This site on Protein LURP-one-related 7 from Arabidopsis thaliana poses a problem of mixed chemistry. Lysines and arginines lie among leucines and phenylalanines, so a binder must cover nonpolar surface without paying too much for stripping water from nearby charges.

Target sequence: MADSETPYHPDPEDLRRIPVDLFASKKLPGLSSGDLGFADSSEHLVFILRKSSSSLKSLLDSSGVPLFSISRLHNGVWELHKGDVEKRKDLVLTVKRTSKRFSKTESEVSFAGESSENLVIKGVPFQKSCTIYSQDSIVAQTSLMYKLRQIYVGRSKFRLTIFPGSIDHSLVVAMVAIFLQG

Starting nanobody (VHH) sequence: ELQLVESGGGLVQAGGSLTVSCAASGFTFDSYAMGWSRQAPGKERELVAGITSGGSTWYADTVKGRFTISRDNAKNTLYLQMNSLKPEDTAMYYCAAERLFGEWSDYDYWGQGTQVTVSG

Co-folded model of the target and the binder:
């Protein structure tokens, strides 16, 4: 079907112009116990979040190869590094909570080497609610689990919609994972 | 294994205050999101408050401004300070733990509950 419908296969540029949905769940085909998986609409794993300790996590690709390590510093700031926990490479970004009032939390993302490209994350971490902003634009947003359960066989926890833009999807997933934990 | 034991429930007059506690054992407490739910007779269980491993809190609208959730990771203890209590707060209060994210539908562990009764 897909190969026989050439007009249906849009250019890479067209794919970058439409939102991408990832569905987060603890129970997906091929997912190890204790992991959180991010899958496409066909339930194919795209990213895996794996906990190493209370302050250390890994974001993996669908094959289990480490993409980033996520660590929480004693001062509550989170760091994202390339590579796994034992072979961490360059610092990519930091996430720092800037406001907390009752259920609402705000955090700021600072990219290494460029202070002018900060992002803001707002939401209610406990409820899997967050929206990532780049100035006036929405980069990504989570949706309520109830709607996701109606779409999937009761195993997805939330939907993450990533809007077209220049930010790598793996970075978006990492930022969401950090914000919803802290 | 992981155990959650609630305590501190009791009888209190409307307008009063009460703190319930949850002692946790058998796991790395600070790596879990924790929460309180309650169930009144004849009613569905409802989430009242939650706290992530990083300390971000959430409250149901029915308790916002009156209840405060907190955690002491050194003592492996979760707290719910309840102020300005109303008769409709009468319920069995349950502690819960969730490994990665605080979502009640996927709770890994539950306590047996502590009764809070608000008279008047």
């Amino acid at each position: 079907m897909a190969d026989s419908e050439t007009p249906y296969h849009p250019d890479p540029e067209d794919l970058r112009r439409i939102p991408v949905d990832l569905f987060a769940s603890k129970k997906l085909p091929g997912l190890s116990s204790g992991d959180l998986g991010f899958a496409d609409s066909s339930e194919h794993l795209v990213f895996i979040l794996r906990k190493s300790s209370s302050s250390l996590k890994s974001l993996l690709d669908s094959s289990g190869v480490p993409l980033f390590s996520i660590s929480r510093l004693h001062n509550g700031v989170w760091e994202l590094h390339k590579g796994d926990v034992e072979k961490r490479k360059d610092l990519v970004l930091t996430v720092k909570r800037t406001s907390k009032r009752f259920s609402k939390t705000e955090s700021e993302v600072s990219f290494a080497g460029e202070s002018s490209e900060n992002l803001v994350i707002k939401g209610v971490p406990f409820q899997k609610s967050c929206t990532i902003y780049s100035q006036d634009s929405i980069v990504a947003q989570t949706s309520l689990m109830y709607k996701l359960r109606q779409i999937y066989v009761g195993r997805s926890k939330f939907r993450l919609t990533i809007f077209p833009g220049s930010i790598d999807h793996s970075l978006v997933v990492a930022m969401v994972a950090i914000f919803l934990q802290g | 294994e992981l155990q959650l034991v609630e305590s501190g429930g009791g009888l209190v007059q409307a307008g009063g205050s009460l703190t319930v506690s949850c002692a946790a054992s058998g796991f790395t407490f600070d790596s879990y999101a924790m929460g309180w739910s309650r169930q009144a007779p004849g009613k569905e269980r409802e989430l009242v408050a939650g706290i992530t491993s990083g300390g971000s809190t959430w409250y149901a609208d029915t308790v916002k401004g009156r209840f405060t959730i907190s955690r002491d990771n050194a003592k492996n203890t979760l707290y719910l300070q309840m102020n300005s209590l109303k008769p409709e707060d009468t319920a069995m209060y349950y502690c819960a733990a969730e490994r990665l994210f605080g979502e009640w539908s996927d709770y890994d562990y539950w306590g047996q509950g502590t009764q809070v009764t608000v008279s008047g």

All structures, and all verdicts on whether an edit helps, harms or preserves binding, are computed rather than measured. Numbering runs sequentially along each chain and follows no antibody scheme.

## Design 1: CDR2 and framework

Editing the binder's Trp58 to Tyr in CDR2 and Lys64 to Glu in the framework is predicted to impair binding. In the starting design, Trp58 lies against target Ser103, Val124, Phe126 and Gln127, and Lys64 rests on target Phe102. The edited binder cannot be placed reliably, so its contacts offer no explanation.

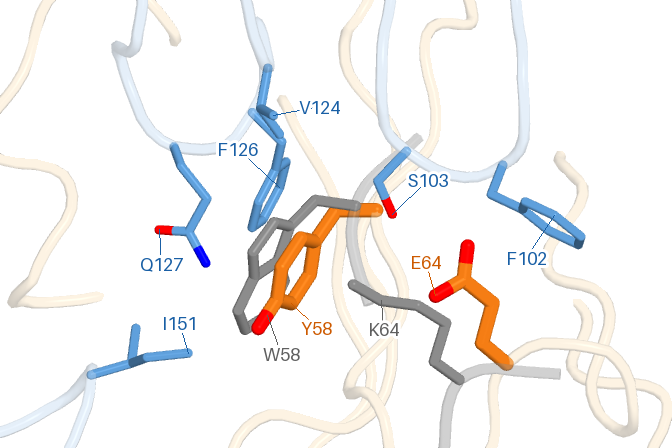
Trp58 to Tyr and Lys64 to Glu near target Phe102 and Phe126, with old side chains gray, new ones orange and target residues blue. The close-ups each come from a single predicted structure, whose polar contacts are dashed; the text counts only contacts that most of the models share.

## Design 2: two CDR2 positions

Gly55 to Asp together with Trp58 to Tyr is predicted to improve binding slightly, and both edits enter the running best. Asp55 keeps glycine's backbone hydrogen bond to target Lys100. The smaller ring of Tyr58 still covers target Phe126 and Gln127. These contacts do not explain the gain, but the tolerance of Tyr58 suggests that Glu64 is the liability in design 1.

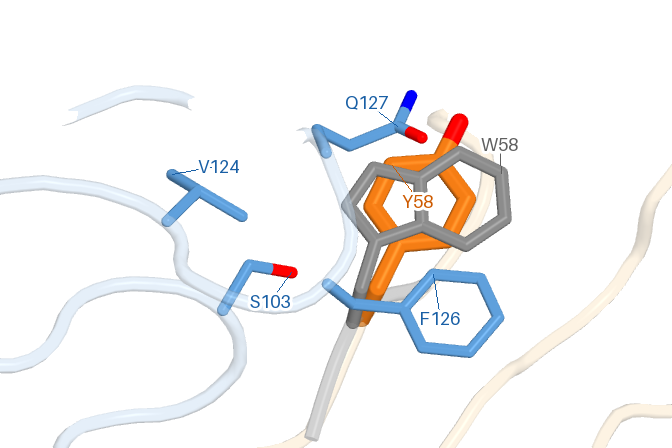
Trp58 to Tyr beside target Ser103, Val124, Phe126 and Gln127.

## Design 3: CDR2 and CDR3

With Thr57 to Val in CDR2 and Leu100 to Tyr in CDR3, predicted binding is essentially unchanged, and the running best stands. Valine lacks the hydroxyl that bonds Thr57 to the backbone of target Phe102. Where Leu100 meets target Gln181, Tyr100 reaches target Leu49, Lys51 and Lys57 and bonds to the Lys51 backbone. Losses and gains may cancel.

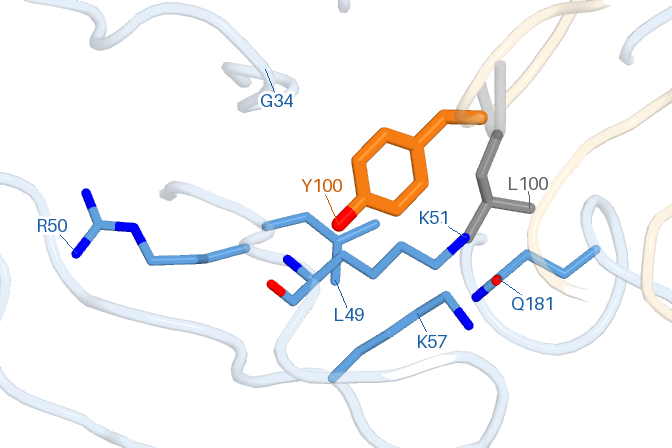
Leu100 to Tyr among target Leu49, Lys51, Lys57 and Gln181.

## Design 4: positions 55 and 107

Returning Asp55 to Gly and editing Tyr107 to Phe in CDR3 is predicted to improve binding. The backbone bond from position 55 to target Lys100 persists, as it needs no side chain. Tyr107 only grazes target Phe126, whereas the less polar Phe107 settles against it. Either edit could be responsible, and both are carried forward.

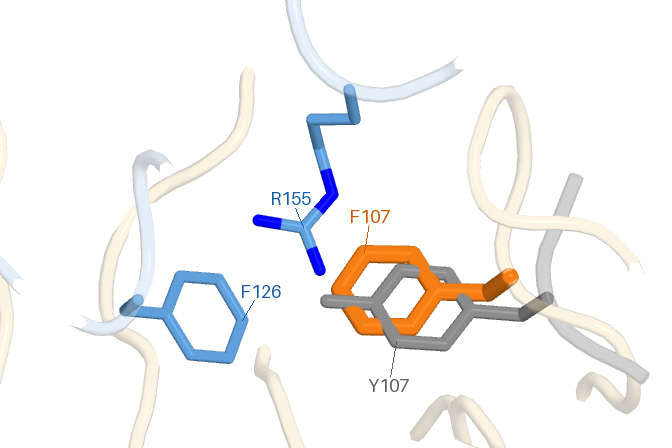
Tyr107 to Phe near target Phe126 and Arg155.

## Design 5: positions 53 and 107

Ser53 to Glu in CDR2, combined with Phe107 to Tyr, is predicted to impair binding and is not kept. Ser53 makes little contact, while Glu53 forms a salt bridge with target Lys51, and Tyr107 stays on target Phe126. However, binder Gly54 and Gly55 lose their backbone bonds to target Arg97 and Lys100. The new charge pair may come at the cost of CDR2's fit.

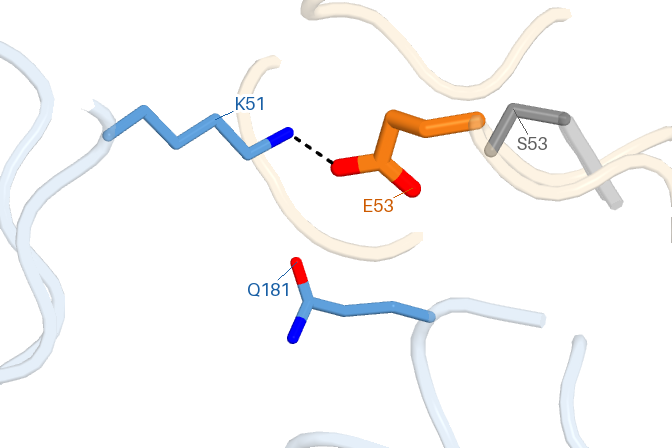
Ser53 to Glu with target Lys51 and Gln181.

## Design 6: CDR1 and CDR3

Three edits, Ser31 to Asp in CDR1 plus Arg99 to Pro and Leu100 to Tyr in CDR3, are predicted to impair binding. All three original residues only brush the target. Asp31 now pairs with target Lys51, and Tyr100 lies against target Lys51, Lys57 and Gln181. Pro99 finds no lasting partner, and binder Thr57 loses its bond to target Phe102. Proline may constrain the loop unfavorably, but its effect is not isolated. The running best remains design 4.

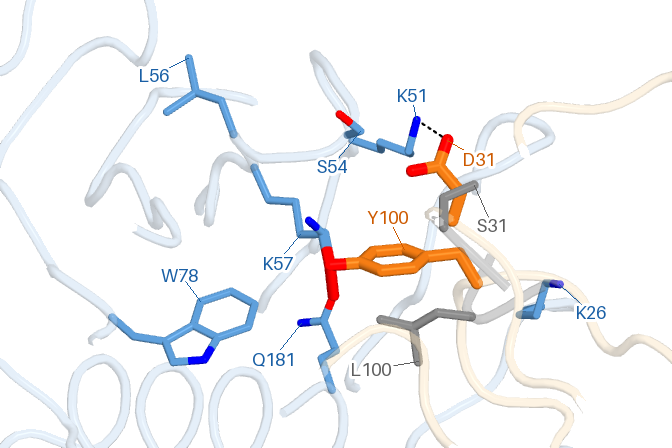
Leu100 to Tyr and Ser31 to Asp near target Lys51, Lys57 and Gln181.

## Design 7: positions 52, 103 and 104

Thr52 to Phe in CDR2, with Glu103 to Asn and Trp104 to Gln in CDR3, is predicted to impair binding severely. No dependable pose emerges, and the edits are dropped. In the running best, Thr52 fits against target Pro125 and Phe126 and bonds to the backbone of target Gln181, while the other two residues have no stable contacts. A bulky ring in threonine's place is therefore a plausible but unproven cause.

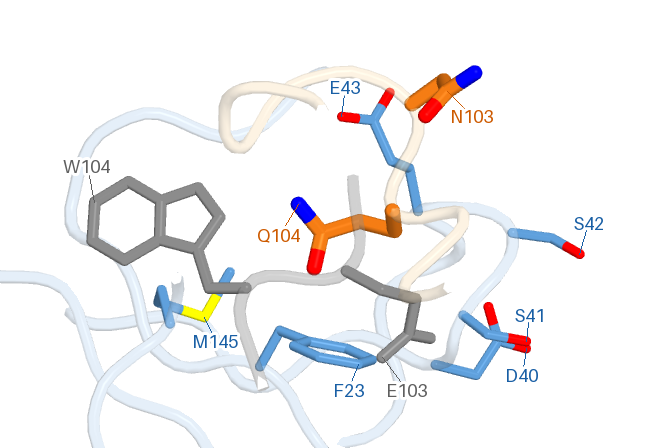
Trp104 to Gln and Glu103 to Asn, with the old binder laid onto the new pose, near target Phe23, Asp40 and Glu43.

## Design 8: positions 50, 58 and 101

Editing Gly50 to Leu and Tyr58 to Ser in CDR2, and Phe101 to His in CDR3, is predicted to impair binding greatly. The edits add bulk where Gly50 skims target Phe126, remove the ring covering target Phe126 and Gln127, and put a polar ring where Phe101 meets target Leu36 and Leu49. Each could spoil nonpolar packing, but the new complex is too uncertain to tell. None is retained.

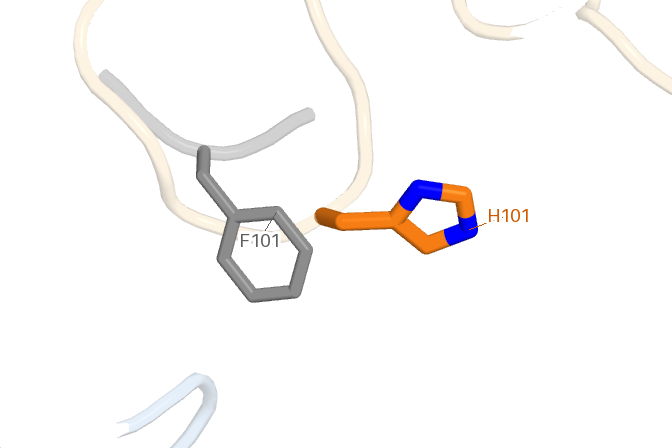
Phe101 to His, with the old binder laid onto the new pose and no target residue close enough to draw.

## Design 9: positions 31, 99 and 107

Together, Ser31 to Asp, Arg99 to Glu and Phe107 to Tyr are predicted to improve binding greatly, and all three enter the running best. Arg99 only grazes target Lys26, a like charge. Glu99 bonds to that lysine through its backbone and forms a salt bridge with target Lys51. Position 31 moves from slight contact with Lys51 to rest on target Ser54, while Tyr107 leaves target Phe126.

Elsewhere in CDR3, Glu98, Leu100 and Phe101 gain packing against target Arg155, Lys128 and Lys57, respectively. The charge reversal probably helps the loop settle onto this basic surface, although no design tests it alone.

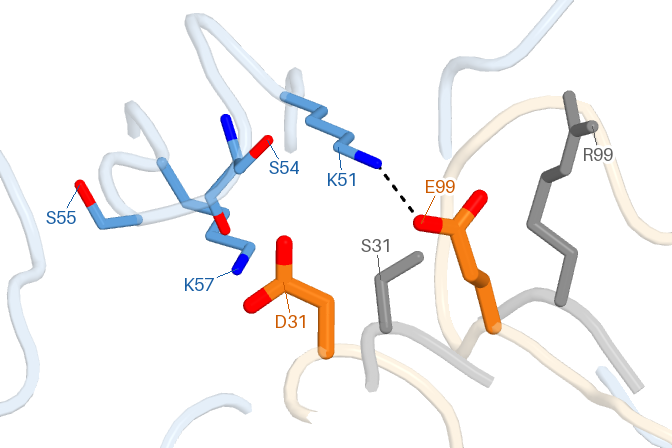
Ser31 to Asp and Arg99 to Glu near target Lys51, Ser54 and Lys57.

## Design 10: positions 98 and 107

Shortening Glu98 to Asp while editing Tyr107 to Phe is predicted to impair binding sharply, so neither edit is kept. Glu98 bridges target Lys128 and Arg155, but Asp98 pairs with target Lys26 instead, and the pose shifts. Phe107 regains target Phe126, while binder Ala33 and Leu47 lose it. Aspartate, one methylene shorter, may be unable to span the original partners.

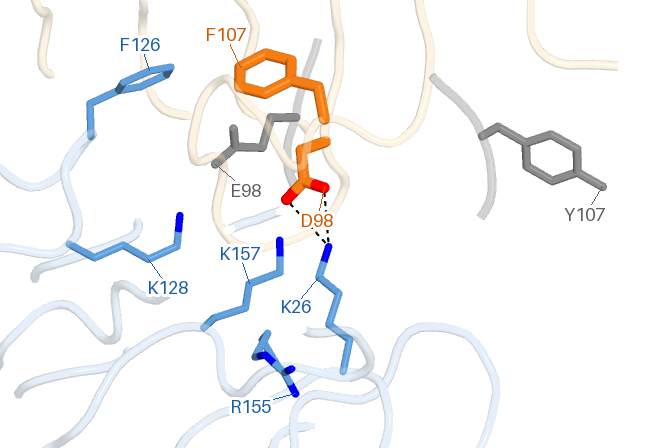
Glu98 to Asp and Tyr107 to Phe with target Lys26, Phe126, Lys128 and Arg155.

## Design 11: positions 98 and 100

When Glu98 to Asp accompanies Leu100 to Ile, the pair is predicted to impair binding severely and is discarded. Asp98 again switches to target Lys26 in a shifted pose. Leu100 contacts target Lys26, Leu36, Lys128 and Gln181, whereas the beta-branched Ile100 lies on target Leu36 and Leu49. The repeated switch points toward Asp98, though isoleucine may contribute.

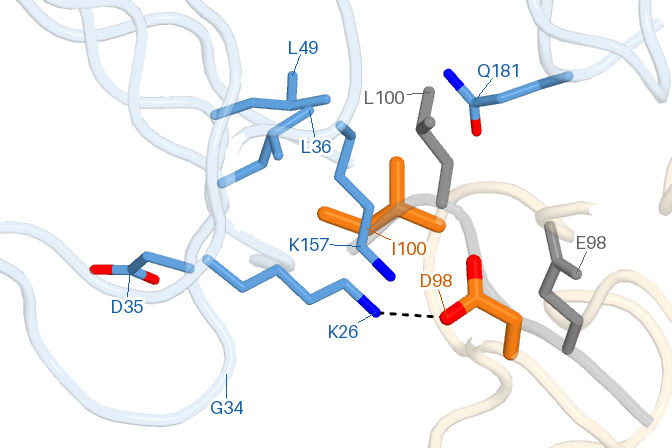
Leu100 to Ile and Glu98 to Asp near target Lys26, Leu36 and Leu49.

## Design 12: position 100

On its own, Leu100 to Trp is predicted to impair binding. The indole leaves target Leu36 and Lys128 for target Leu49, Arg50, Lys51 and Lys57, and bonds to target Gln181. Meanwhile, binder Glu98 loses its salt bridge to target Arg155, and binder Glu99 its backbone bond to target Lys26. The large ring appears to disturb its neighbors' arrangement, whereas the tyrosine tolerated in design 3 sits in a loop without Glu99. Leucine stays.

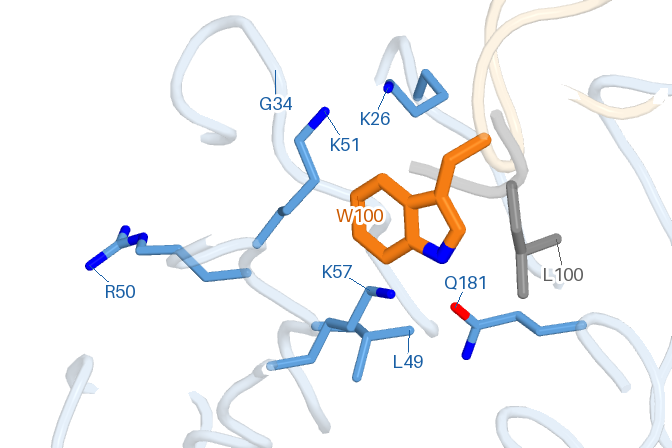
Leu100 to Trp among target Lys26, Leu49, Lys51, Lys57 and Gln181.

## Design 13: positions 99, 101 and 104

The CDR3 edits Glu99 to Pro, Phe101 to Trp and Trp104 to Tyr are predicted to impair binding greatly. Pro99 gives up both links to target Lys26 and Lys51. Trp101 keeps target Leu36 and Leu49 but loses target Arg50 and Lys51, and position 104 makes little contact either way. Losing the acid is a likely contributor, and the running best is unchanged.

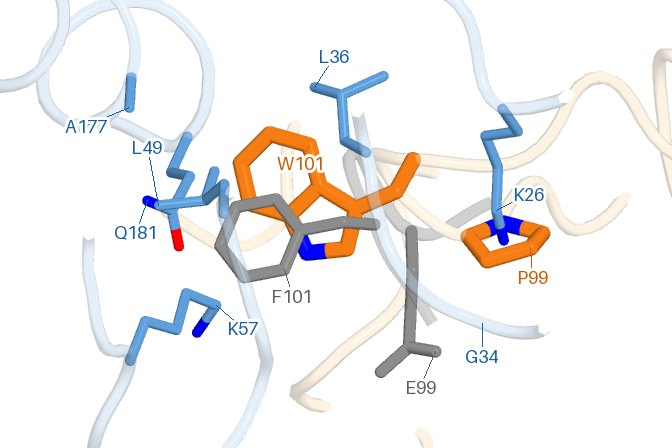
Phe101 to Trp and Glu99 to Pro near target Lys26, Leu36 and Leu49.

## Design 14: positions 99, 100 and 105

Combining Glu99 to Gly, Leu100 to Tyr and Ser105 to Leu in CDR3 is predicted to impair binding severely, and the edits are not kept. Glycine removes the charge that pairs with target Lys51 and may loosen the loop. Tyrosine replaces a well-packed leucine, while Ser105 only brushes target Lys26. Without a reliable pose, their effects cannot be separated.

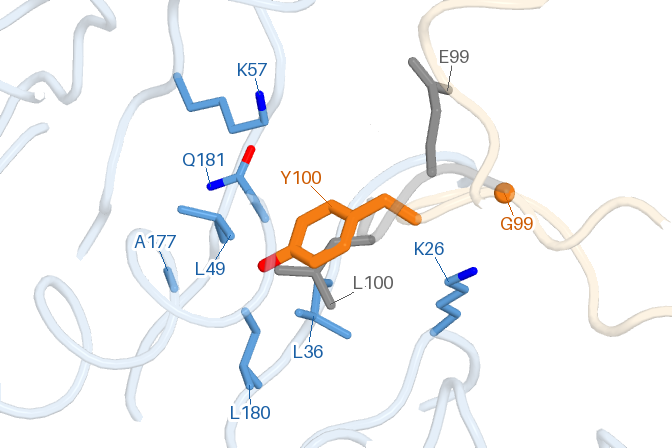
Leu100 to Tyr and Glu99 to Gly with target Lys26, Leu36, Leu49 and Gln181.

## What the predictions favor

Design 9 is the best overall, with a confidently modelled interface and far better predicted binding than the start. Its net edits are Ser31 to Asp, Trp58 to Tyr and Arg99 to Glu.

Final sequence: ELQLVESGGGLVQAGGSLTVSCAASGFTFDDYAMGWSRQAPGKERELVAGITSGGSTYYADTVKGRFTISRDNAKNTLYLQMNSLKPEDTAMYYCAAEELFGEWSDYDYWGQGTQVTVSG

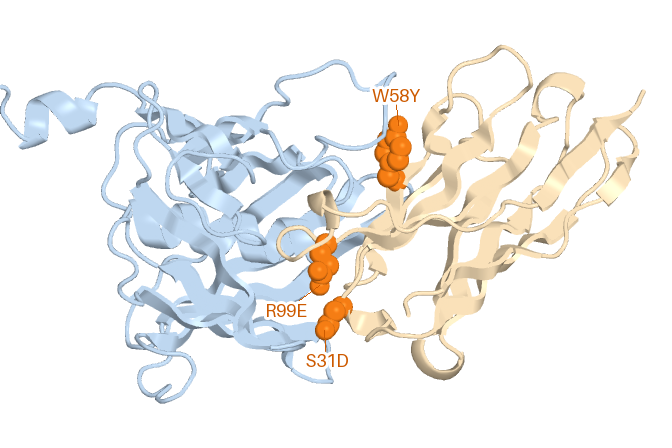
The final complex, with the target pale blue, the binder pale orange and side chains that differ from the start as orange spheres.

The predictions favor a CDR3 with two long acids followed by two nonpolar residues. Binder Glu98 pairs with target Lys128 and Arg155, and binder Glu99 with target Lys51, while Leu100 and Phe101 together cover target Leu36, Leu49 and Gln181. In CDR2, they favor a small Thr52 and an aromatic residue at 58 against target Phe126, with the backbone of Gly54 and Gly55 bonded to target Arg97 and Lys100. Framework Lys64 rests on target Phe102.

They disfavor tryptophan at binder position 100. Less certainly, because these edits come in combinations, they also disfavor a shorter acid at 98, proline or glycine at 99, bulk at 50 or 52, polar replacements for the rings at 58 and 101, and glutamate at 53 or 64. An added salt bridge or larger ring is not expected to help if it displaces its neighbors' contacts.